Interviewer: Which surface of copper resistance protein C does this minibinder cover?

Designer: A patch of beta strands and neighbouring loops, mixing charged residues with an exposed proline and phenylalanine. Every structure and outcome here is a computed prediction, not a laboratory measurement.

Interviewer: The target sequence is: MMTLAKHGITSLIVGGMLFSSQVLAHAHIDTANPADGANVSSPKTISLTFTESLELPFSGIELTNADGQAVPLGDSALRNKDMTLTAPVTKALTPGEYEIKWHALSTDGHKTDGDYHFNVTP

The 66-residue binder starts as: GGHVRYPTPADVPIIAARLALLRQFRASDDPDEKRRLVRQMFELHQRLFPDADPALDRARFARLLQ

In silico complex, binder last:
Amino acid sequence: MMTLAKHGITSLIVGGMLFSSQVLAHAHIDTANPADGANVSSPKTISLTFTESLELPFSGIELTNADGQAVPLGDSALRNKDMTLTAPVTKALTPGEYEIKWHALSTDGHKTDGDYHFNVTP
Amino acid sequence: GGHVRYPTPADVPIIAARLALLRQFRASDDPDEKRRLVRQMFELHQRLFPDADPALDRARFARLLQ
């Protein structure tokens, strides 16, 4: 459903699509740094590049350590024609597993959220 | 493996209302109206992203006023 959910206003509404080409119109992560599942040294910035331009106030990144504690990040910002959501890592991360939770609203009104993990090596 | 969550049909009118409030916010030069619009946008944002940390989101929305 989601890969096909965006096109043909009159016909596709009947086909279970509310609007035009919906399936490729979601704000998907194209590139993440750190990448999902990566083993990295402590990053200085978290950068999530989406397939669409984002609305900064309605988009965010949260970081949690292996103990489930929130790890403070600096203020988020947009780069790369507003397609890259960044947040500074203000203190070096200790080795271990981390969870990134993110949410995004594109300038076209497409909403997604998700999470992934990465590891910081000693 | 990460997880991705996509919008539900119930999100559609909320998304539209929030984006409309953002347009009004950008067009306004009245500080009291801007404060009200930010509050309204934050409330709709919490409905769209119930799993996001409300303290972090509140801080981000408050920064729109400064």
């Amino acid at each position: 459903m989601m890969t096909l959910a965006k096109h043909g206003i009159t016909s596709l509404i009947v086909g279970g699509m509310l609007f035009s080409s919906q399936v490729l119109a979601h704000a998907h992560i194209d590139t993440a740094n750190p990448a999902d599942g990566a083993n990295v040294s402590s990053p200085k910035t978290i950068s999530l590049t989406f397939t669409e331009s984002l609305e900064l106030p309605f988009s965010g990144i949260e970081l949690t350590n292996a103990d489930g504690q929130a790890v403070p990040l600096g203020d988020s910002a947009l780069r790369n024609k507003d397609m890259t959501l960044t947040a500074p890592v203000t203190k070096a991360l200790t080795p271990g597993e981390y969870e990134i939770k993110w949410h995004a609203l594109s300038t076209d009104g497409h909403k997604t959220d998700g999470d992934y993990h990465f590891n910081v090596t000693p | 493996g990460g997880h991705v969550r996509y919008p539900t049909p119930a999100d559609v009118p909320i998304i539209a209302a929030r984006l409309a409030l953002l347009r009004q916010f950008r067009a306004s030069d009245d500080p009291d109206e801007k404060r009200r619009l930010v509050r309204q946008m934050f409330e709709l944002h919490q409905r769209l992203f119930p799993d996001a940390d409300p303290a972090l989101d509140r801080a981000r929305f408050a920064r729109l006023l400064q």

Each step edits the parent sequence, the best binder so far. A52, in a loop, grazes target E62 and H103. Your verdict on A52E: tighter, looser or the same?

Designer: Predicted far looser, with no reliable pose. Glutamate may be too large here, and target E62 may repel it.

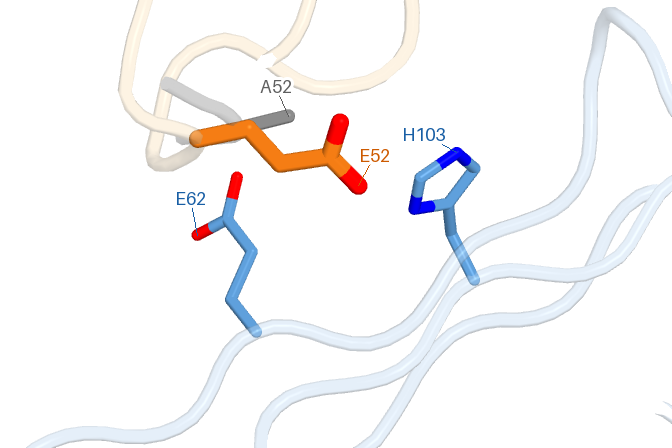
A52E beside target E62 and H103, with the old side chain gray, the new orange and target residues blue. Dashes in these pictures mark polar contacts in a single prediction; the text follows the consensus of the predictions, so the two can differ.

Interviewer: In helix 3, L56 rests on target E62, and F61 on target P57 and F58. Would L56I with F61L make the complex more or less stable?

Designer: Much less stable, as modelled. L61 keeps its partners, but I56 hardly reaches E62, and binder D51 and R60 lose hydrogen bonds. Isoleucine's branching near the backbone may fit poorly, though neither swap is isolated.

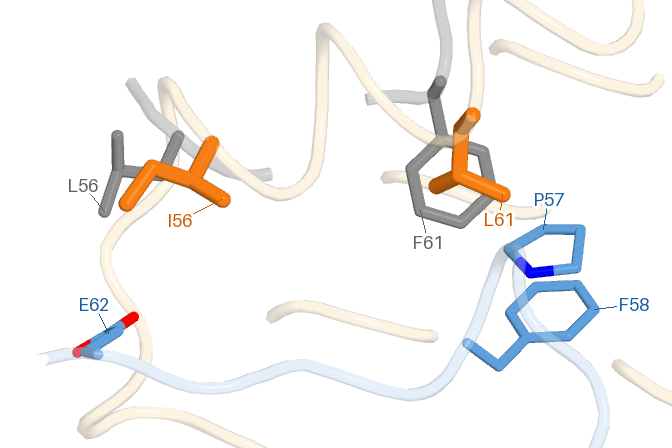
F61L and L56I with target P57, F58 and E62.

Interviewer: D11 in helix 1 forms a salt bridge with target K111, and L64 in helix 3 touches target P57. Does D11T with L64F retain less affinity than the parent sequence?

Designer: Yes, far less is predicted, and no dependable pose emerges. Either the lost charge or the added bulk could be responsible.

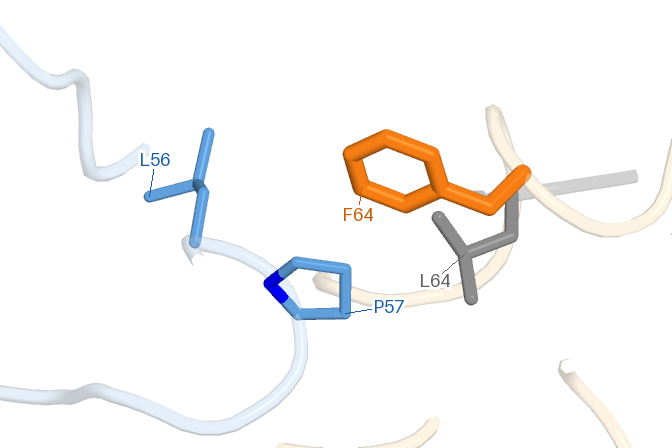
L64F with target L56 and P57.

Interviewer: L48 in helix 2 holds target K111 through packing and a backbone hydrogen bond, while F61 covers target P57 and F58. Your verdict on L48W with F61W?

Designer: Far looser in the prediction, with the binder's placement uncertain. Two tryptophans may overfill the interface.

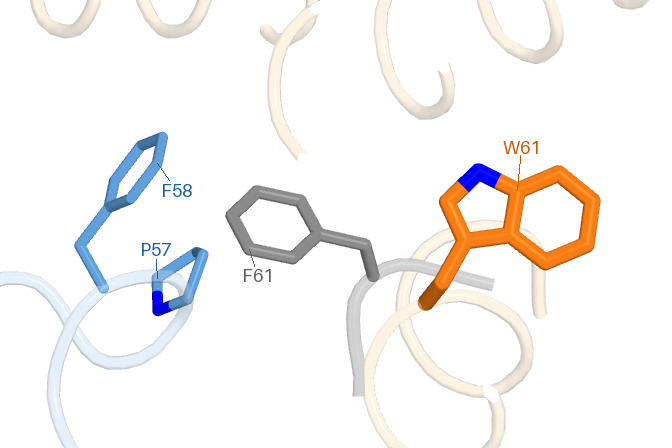
F61W with target P57 and F58.

Interviewer: Loop residue P7 lies against target H26 and K111; R39 in helix 2 has no lasting target contact. More or less stable with P7Q and R39A?

Designer: Predicted more stable, so both enter the parent sequence. Q7 pairs backbone to backbone with K111 and bonds that backbone through its side chain too. Binder I15 gains target L105, though R60 loses hydrogen bonds. Glutamine has the backbone NH that proline lacks, plausibly extending the strand pairing, but R39A may contribute.

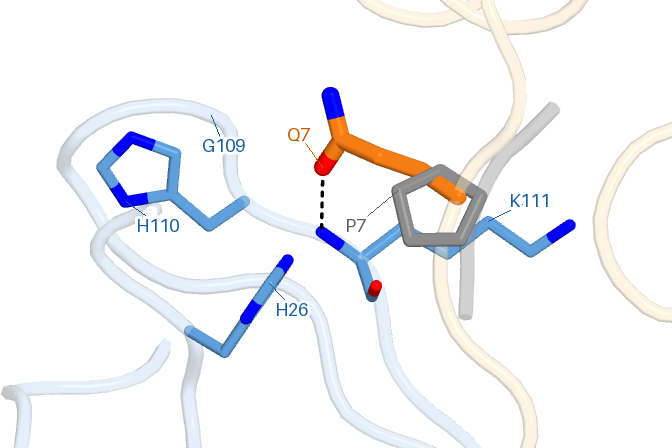
P7Q with target H26, G109, H110 and K111.

Interviewer: H45 in helix 2 touches target F58 and hydrogen-bonds to target H103. Does H45W retain less affinity?

Designer: Yes, its computed affinity is lower. W45 contacts target F58, S59 and H103 without the hydrogen bond, and binder D51, L56 and F61 lose contacts. The larger ring probably displaces its neighbours.

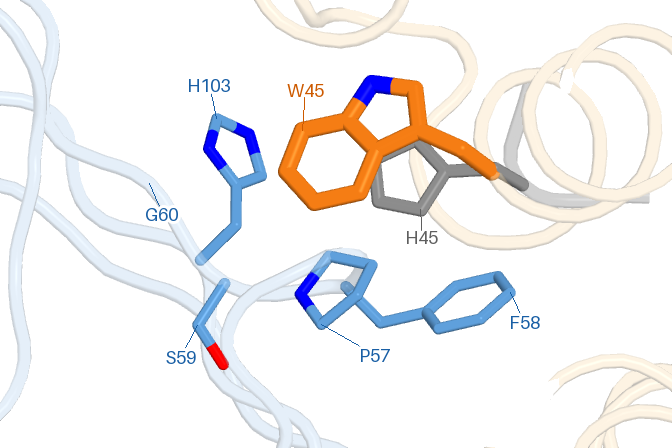
H45W with target P57, F58, S59, G60 and H103.

Interviewer: Terminal G1 makes a backbone hydrogen bond to target D36. In the strand, R5 meets target D113 through backbone pairing and a salt bridge. Your verdict on G1I with R5P?

Designer: Looser, by prediction. I1 touches target I29, D36 and Y116, and P5 touches target H26 and T112, but pairing with target D113 and D115 disappears. Proline likely interrupts the strand, although G1I could share the blame.

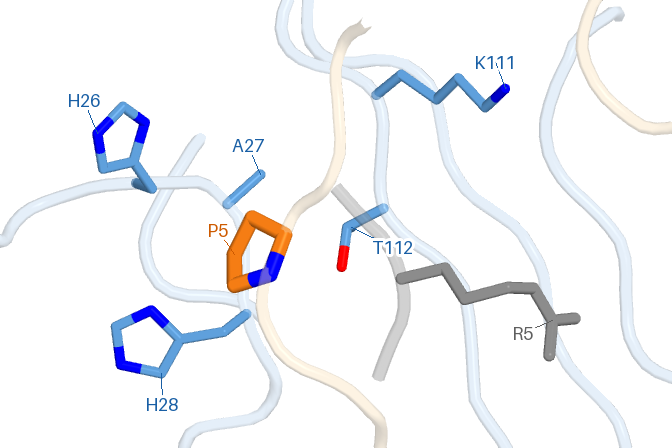
R5P, with the old binder laid onto the new pose, near target H26, H28, K111 and T112.

Interviewer: The loop backbone at D51 bonds to target K101, and F61 sits on target P57 and F58. More or less stable with D51H and F61Y?

Designer: Predicted much less stable. H51 loses that bond, and Y61 keeps only F58. Either loss might matter.

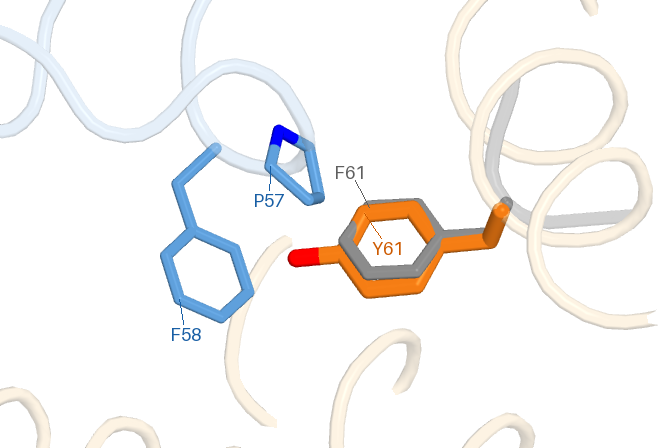
F61Y with target P57 and F58.

Interviewer: L22 in helix 1 touches target F58; loop residue F49 spans target H103, K111 and D113. Does L22F with F49I retain less affinity?

Designer: Yes, less is expected. F22 adds target P57, but I49 no longer reaches D113, and binder D11 and I15 lose packing. Redistributing the bulk may shift helix 1.

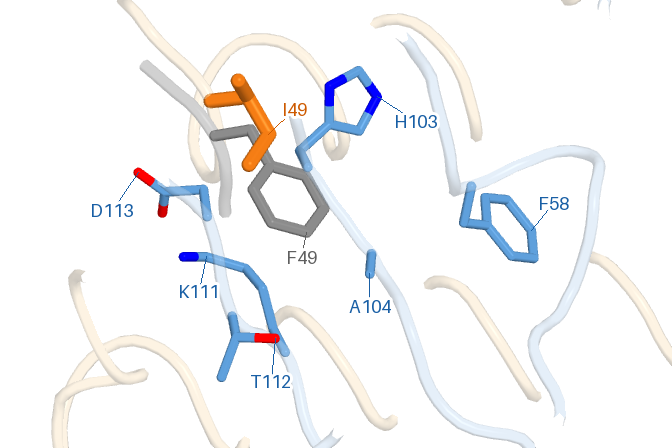
F49I with target F58, H103, K111 and D113.

Interviewer: R5 pairs with target D113, and L48 holds target K111. Your verdict on R5M with L48T?

Designer: Predicted far looser, without a trustworthy pose. Methionine cannot form the salt bridge, and threonine is shorter and less suited to a helix; both could contribute.

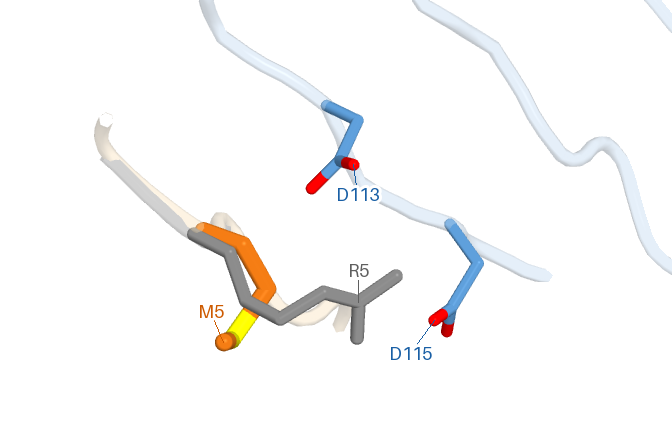
R5M with target D113 and D115.

Interviewer: Back to A52, at the edge of target E62 and H103. More or less stable with A52L?

Designer: Less stable in the model. Leucine settles against H103, but binder D51 and D53 lose their backbone bonds to target K101 and E62. Taken with the glutamate result, this suggests the loop has little room.

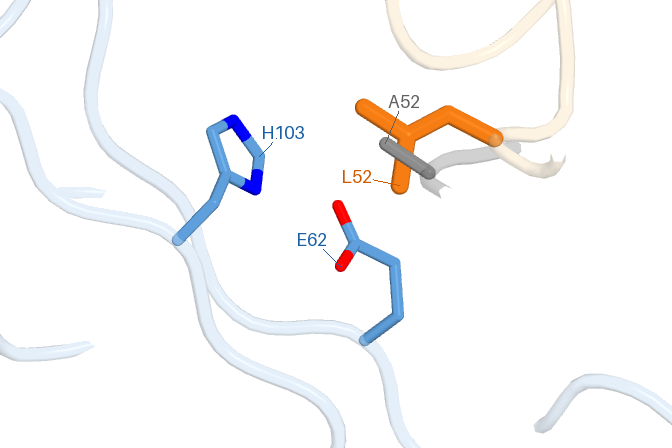
A52L with target E62 and H103.

Interviewer: R26 in helix 1 forms a salt bridge with target E55. Does R26L retain less affinity?

Designer: No, predicted affinity is about the same, and the parent sequence stays. L26 makes no persistent target contact, so the bridge appears dispensable, perhaps because water competes for those charges.

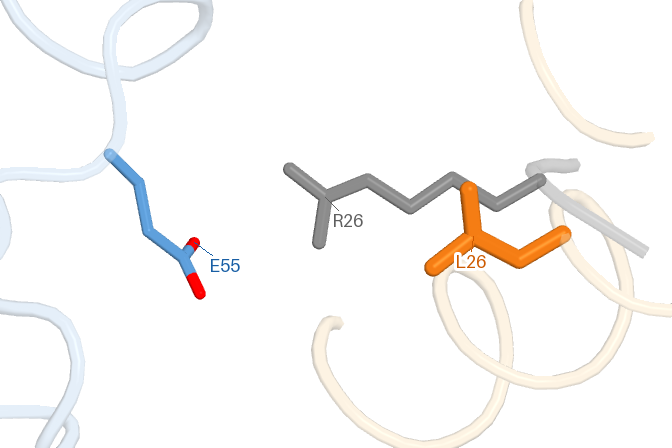
R26L with target E55.

Interviewer: I15 in helix 1 rests on target L105 and G109. D57 in helix 3 sits near target E62, another negative charge. Your verdict on I15H with D57N?

Designer: Far looser, as computed. N57 removes the like-charge pairing, and H15 touches target L105 and K111, but binder D11 loses its K111 bridge and H45 leaves target F58. Polar histidine may disturb a spot suited to hydrocarbon, though the swaps cannot be separated.

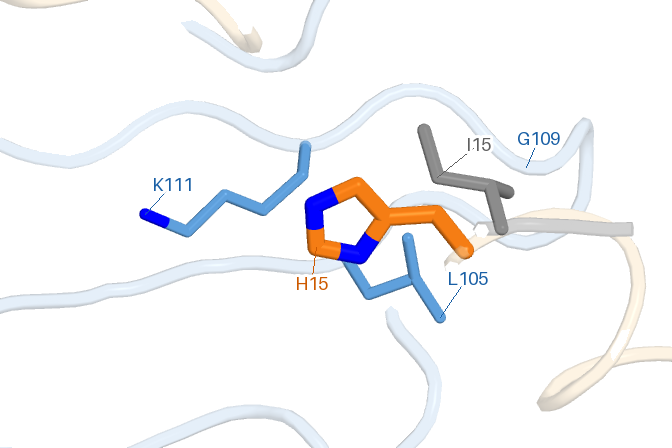
I15H with target L105, G109 and K111.

Interviewer: A52 skims target E62 and H103, and F61 covers target P57 and F58. More or less stable with A52S and F61L?

Designer: Predicted more stable, and both are carried forward. Each keeps the same partners, while binder R60 gains packing against target G60, which explains little. F61L fares badly alongside L56I, so either L56I causes that drop or serine compensates here.

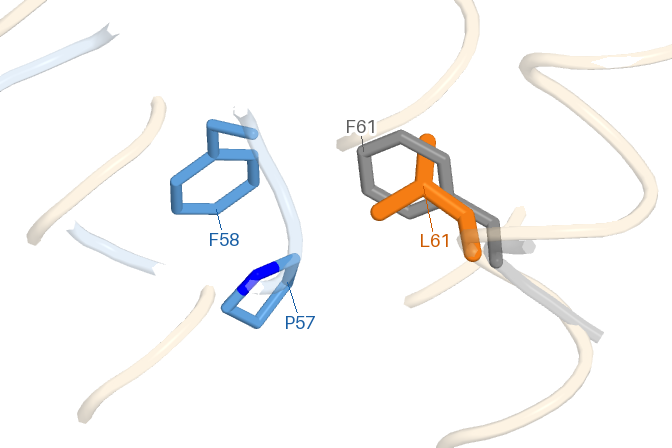
F61L with target P57 and F58.

Interviewer: Q7 pairs with target K111; R58 in helix 3 has no regular target partner. Does Q7P with R58G retain less affinity?

Designer: Yes, far less in the prediction. P7 touches target H26 and K111 without the hydrogen bonds, and binder I15 and L19 leave target L105. That supports a role for the pairing, though glycine may also weaken the helix.

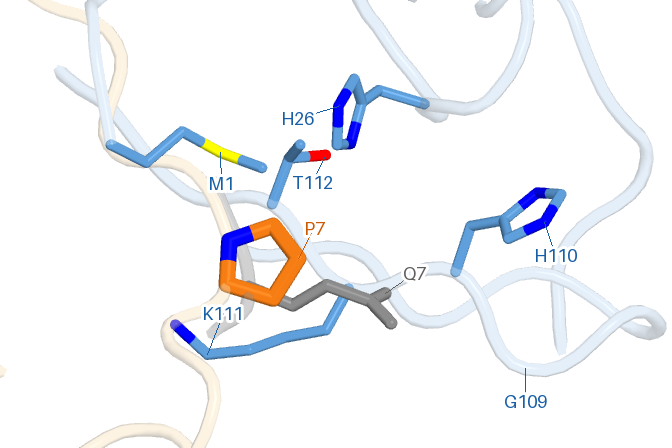
Q7P with target H26, G109, H110, K111 and T112.

Interviewer: G2, just before the strand, bonds to target D36 through its backbone; E43 in helix 2 makes no sustained target contact. Your verdict on G2S with E43R?

Designer: About the same predicted binding, so neither is kept. S2 preserves the bond, and binder G1 also bonds to D36. A backbone contact plausibly tolerates either small residue.

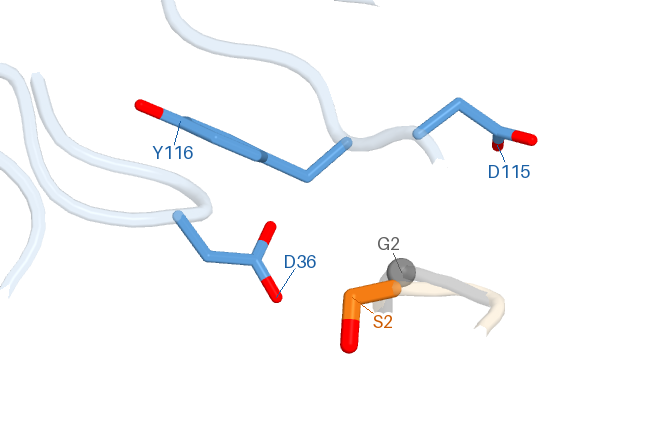
G2S with target D36, D115 and Y116.

Interviewer: R18 in helix 1 leans on target F58. More or less stable with R18K?

Designer: More stable, as modelled, and it joins the parent sequence. K18 still leans on F58, while binder L22 replaces L19 against target E55. The slimmer lysine may let the helix settle, but the contacts give no clear explanation.

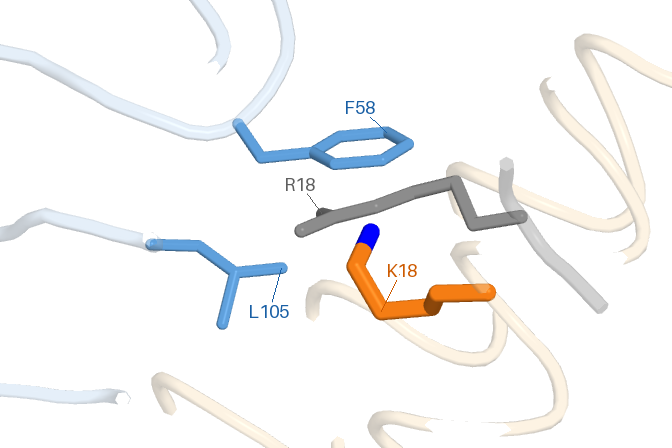
R18K with target F58 and L105.

Interviewer: V4 in the strand touches target W102. Does V4Q retain less affinity?

Designer: No, about the same is predicted, so valine stays. Q4 keeps W102 and adds target H28. Binder R5 gains a backbone bond to target T112 while Y6 loses its bond to H28, possibly an even trade.

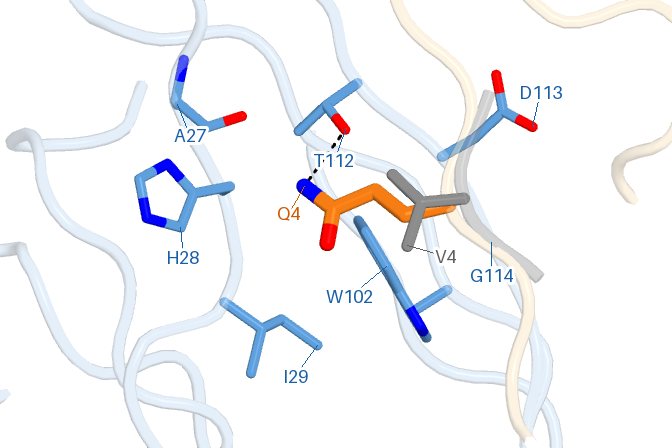
V4Q with target H28, W102, T112 and D113.

Interviewer: Which design is best overall?

Designer: The one carrying P7Q, R18K, R39A, A52S and F61L, predicted to bind far better than the start, with a confidently modelled interface: GGHVRYQTPADVPIIAAKLALLRQFRASDDPDEKRRLVAQMFELHQRLFPDSDPALDRARLARLLQ

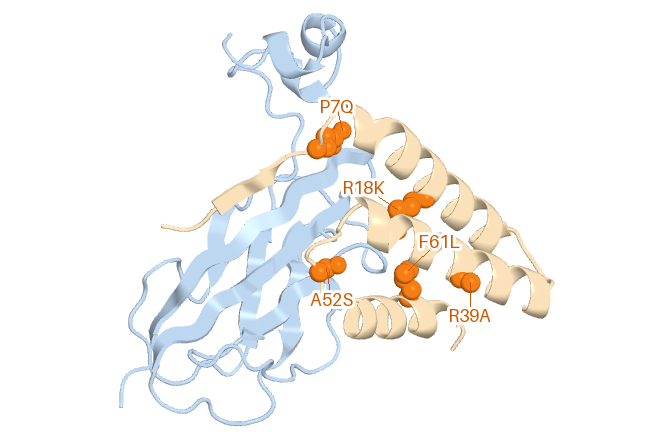
The final complex, with the target pale blue, the binder pale orange and side chains that differ from the start as orange spheres.

Interviewer: What does this target want from a binder?

Designer: The predictions favor backbone pairing from binder H3, R5 and Q7 to target D115, D113 and K111, with arginine at 5 meeting the aspartates. Target K111 is also held by acidic D11 and hydrophobic L48 and F49, with I15 nearby on target L105. Around target P57 and F58, they favor moderate bulk from binder K18, L22, M41, L61 and L64, plus H45 bonding to target H103. Position 52 does best small, apparently letting its loop bond to target K101 and E62.

Binder positions 2, 4, 26 and 43 tolerate the swaps tried. The predictions disfavor tryptophan at 45 and glutamate or leucine at 52. On the weaker evidence of paired swaps, they also disfavor proline at 5 or 7, larger rings at 61, and removing the charges at 5 and 11.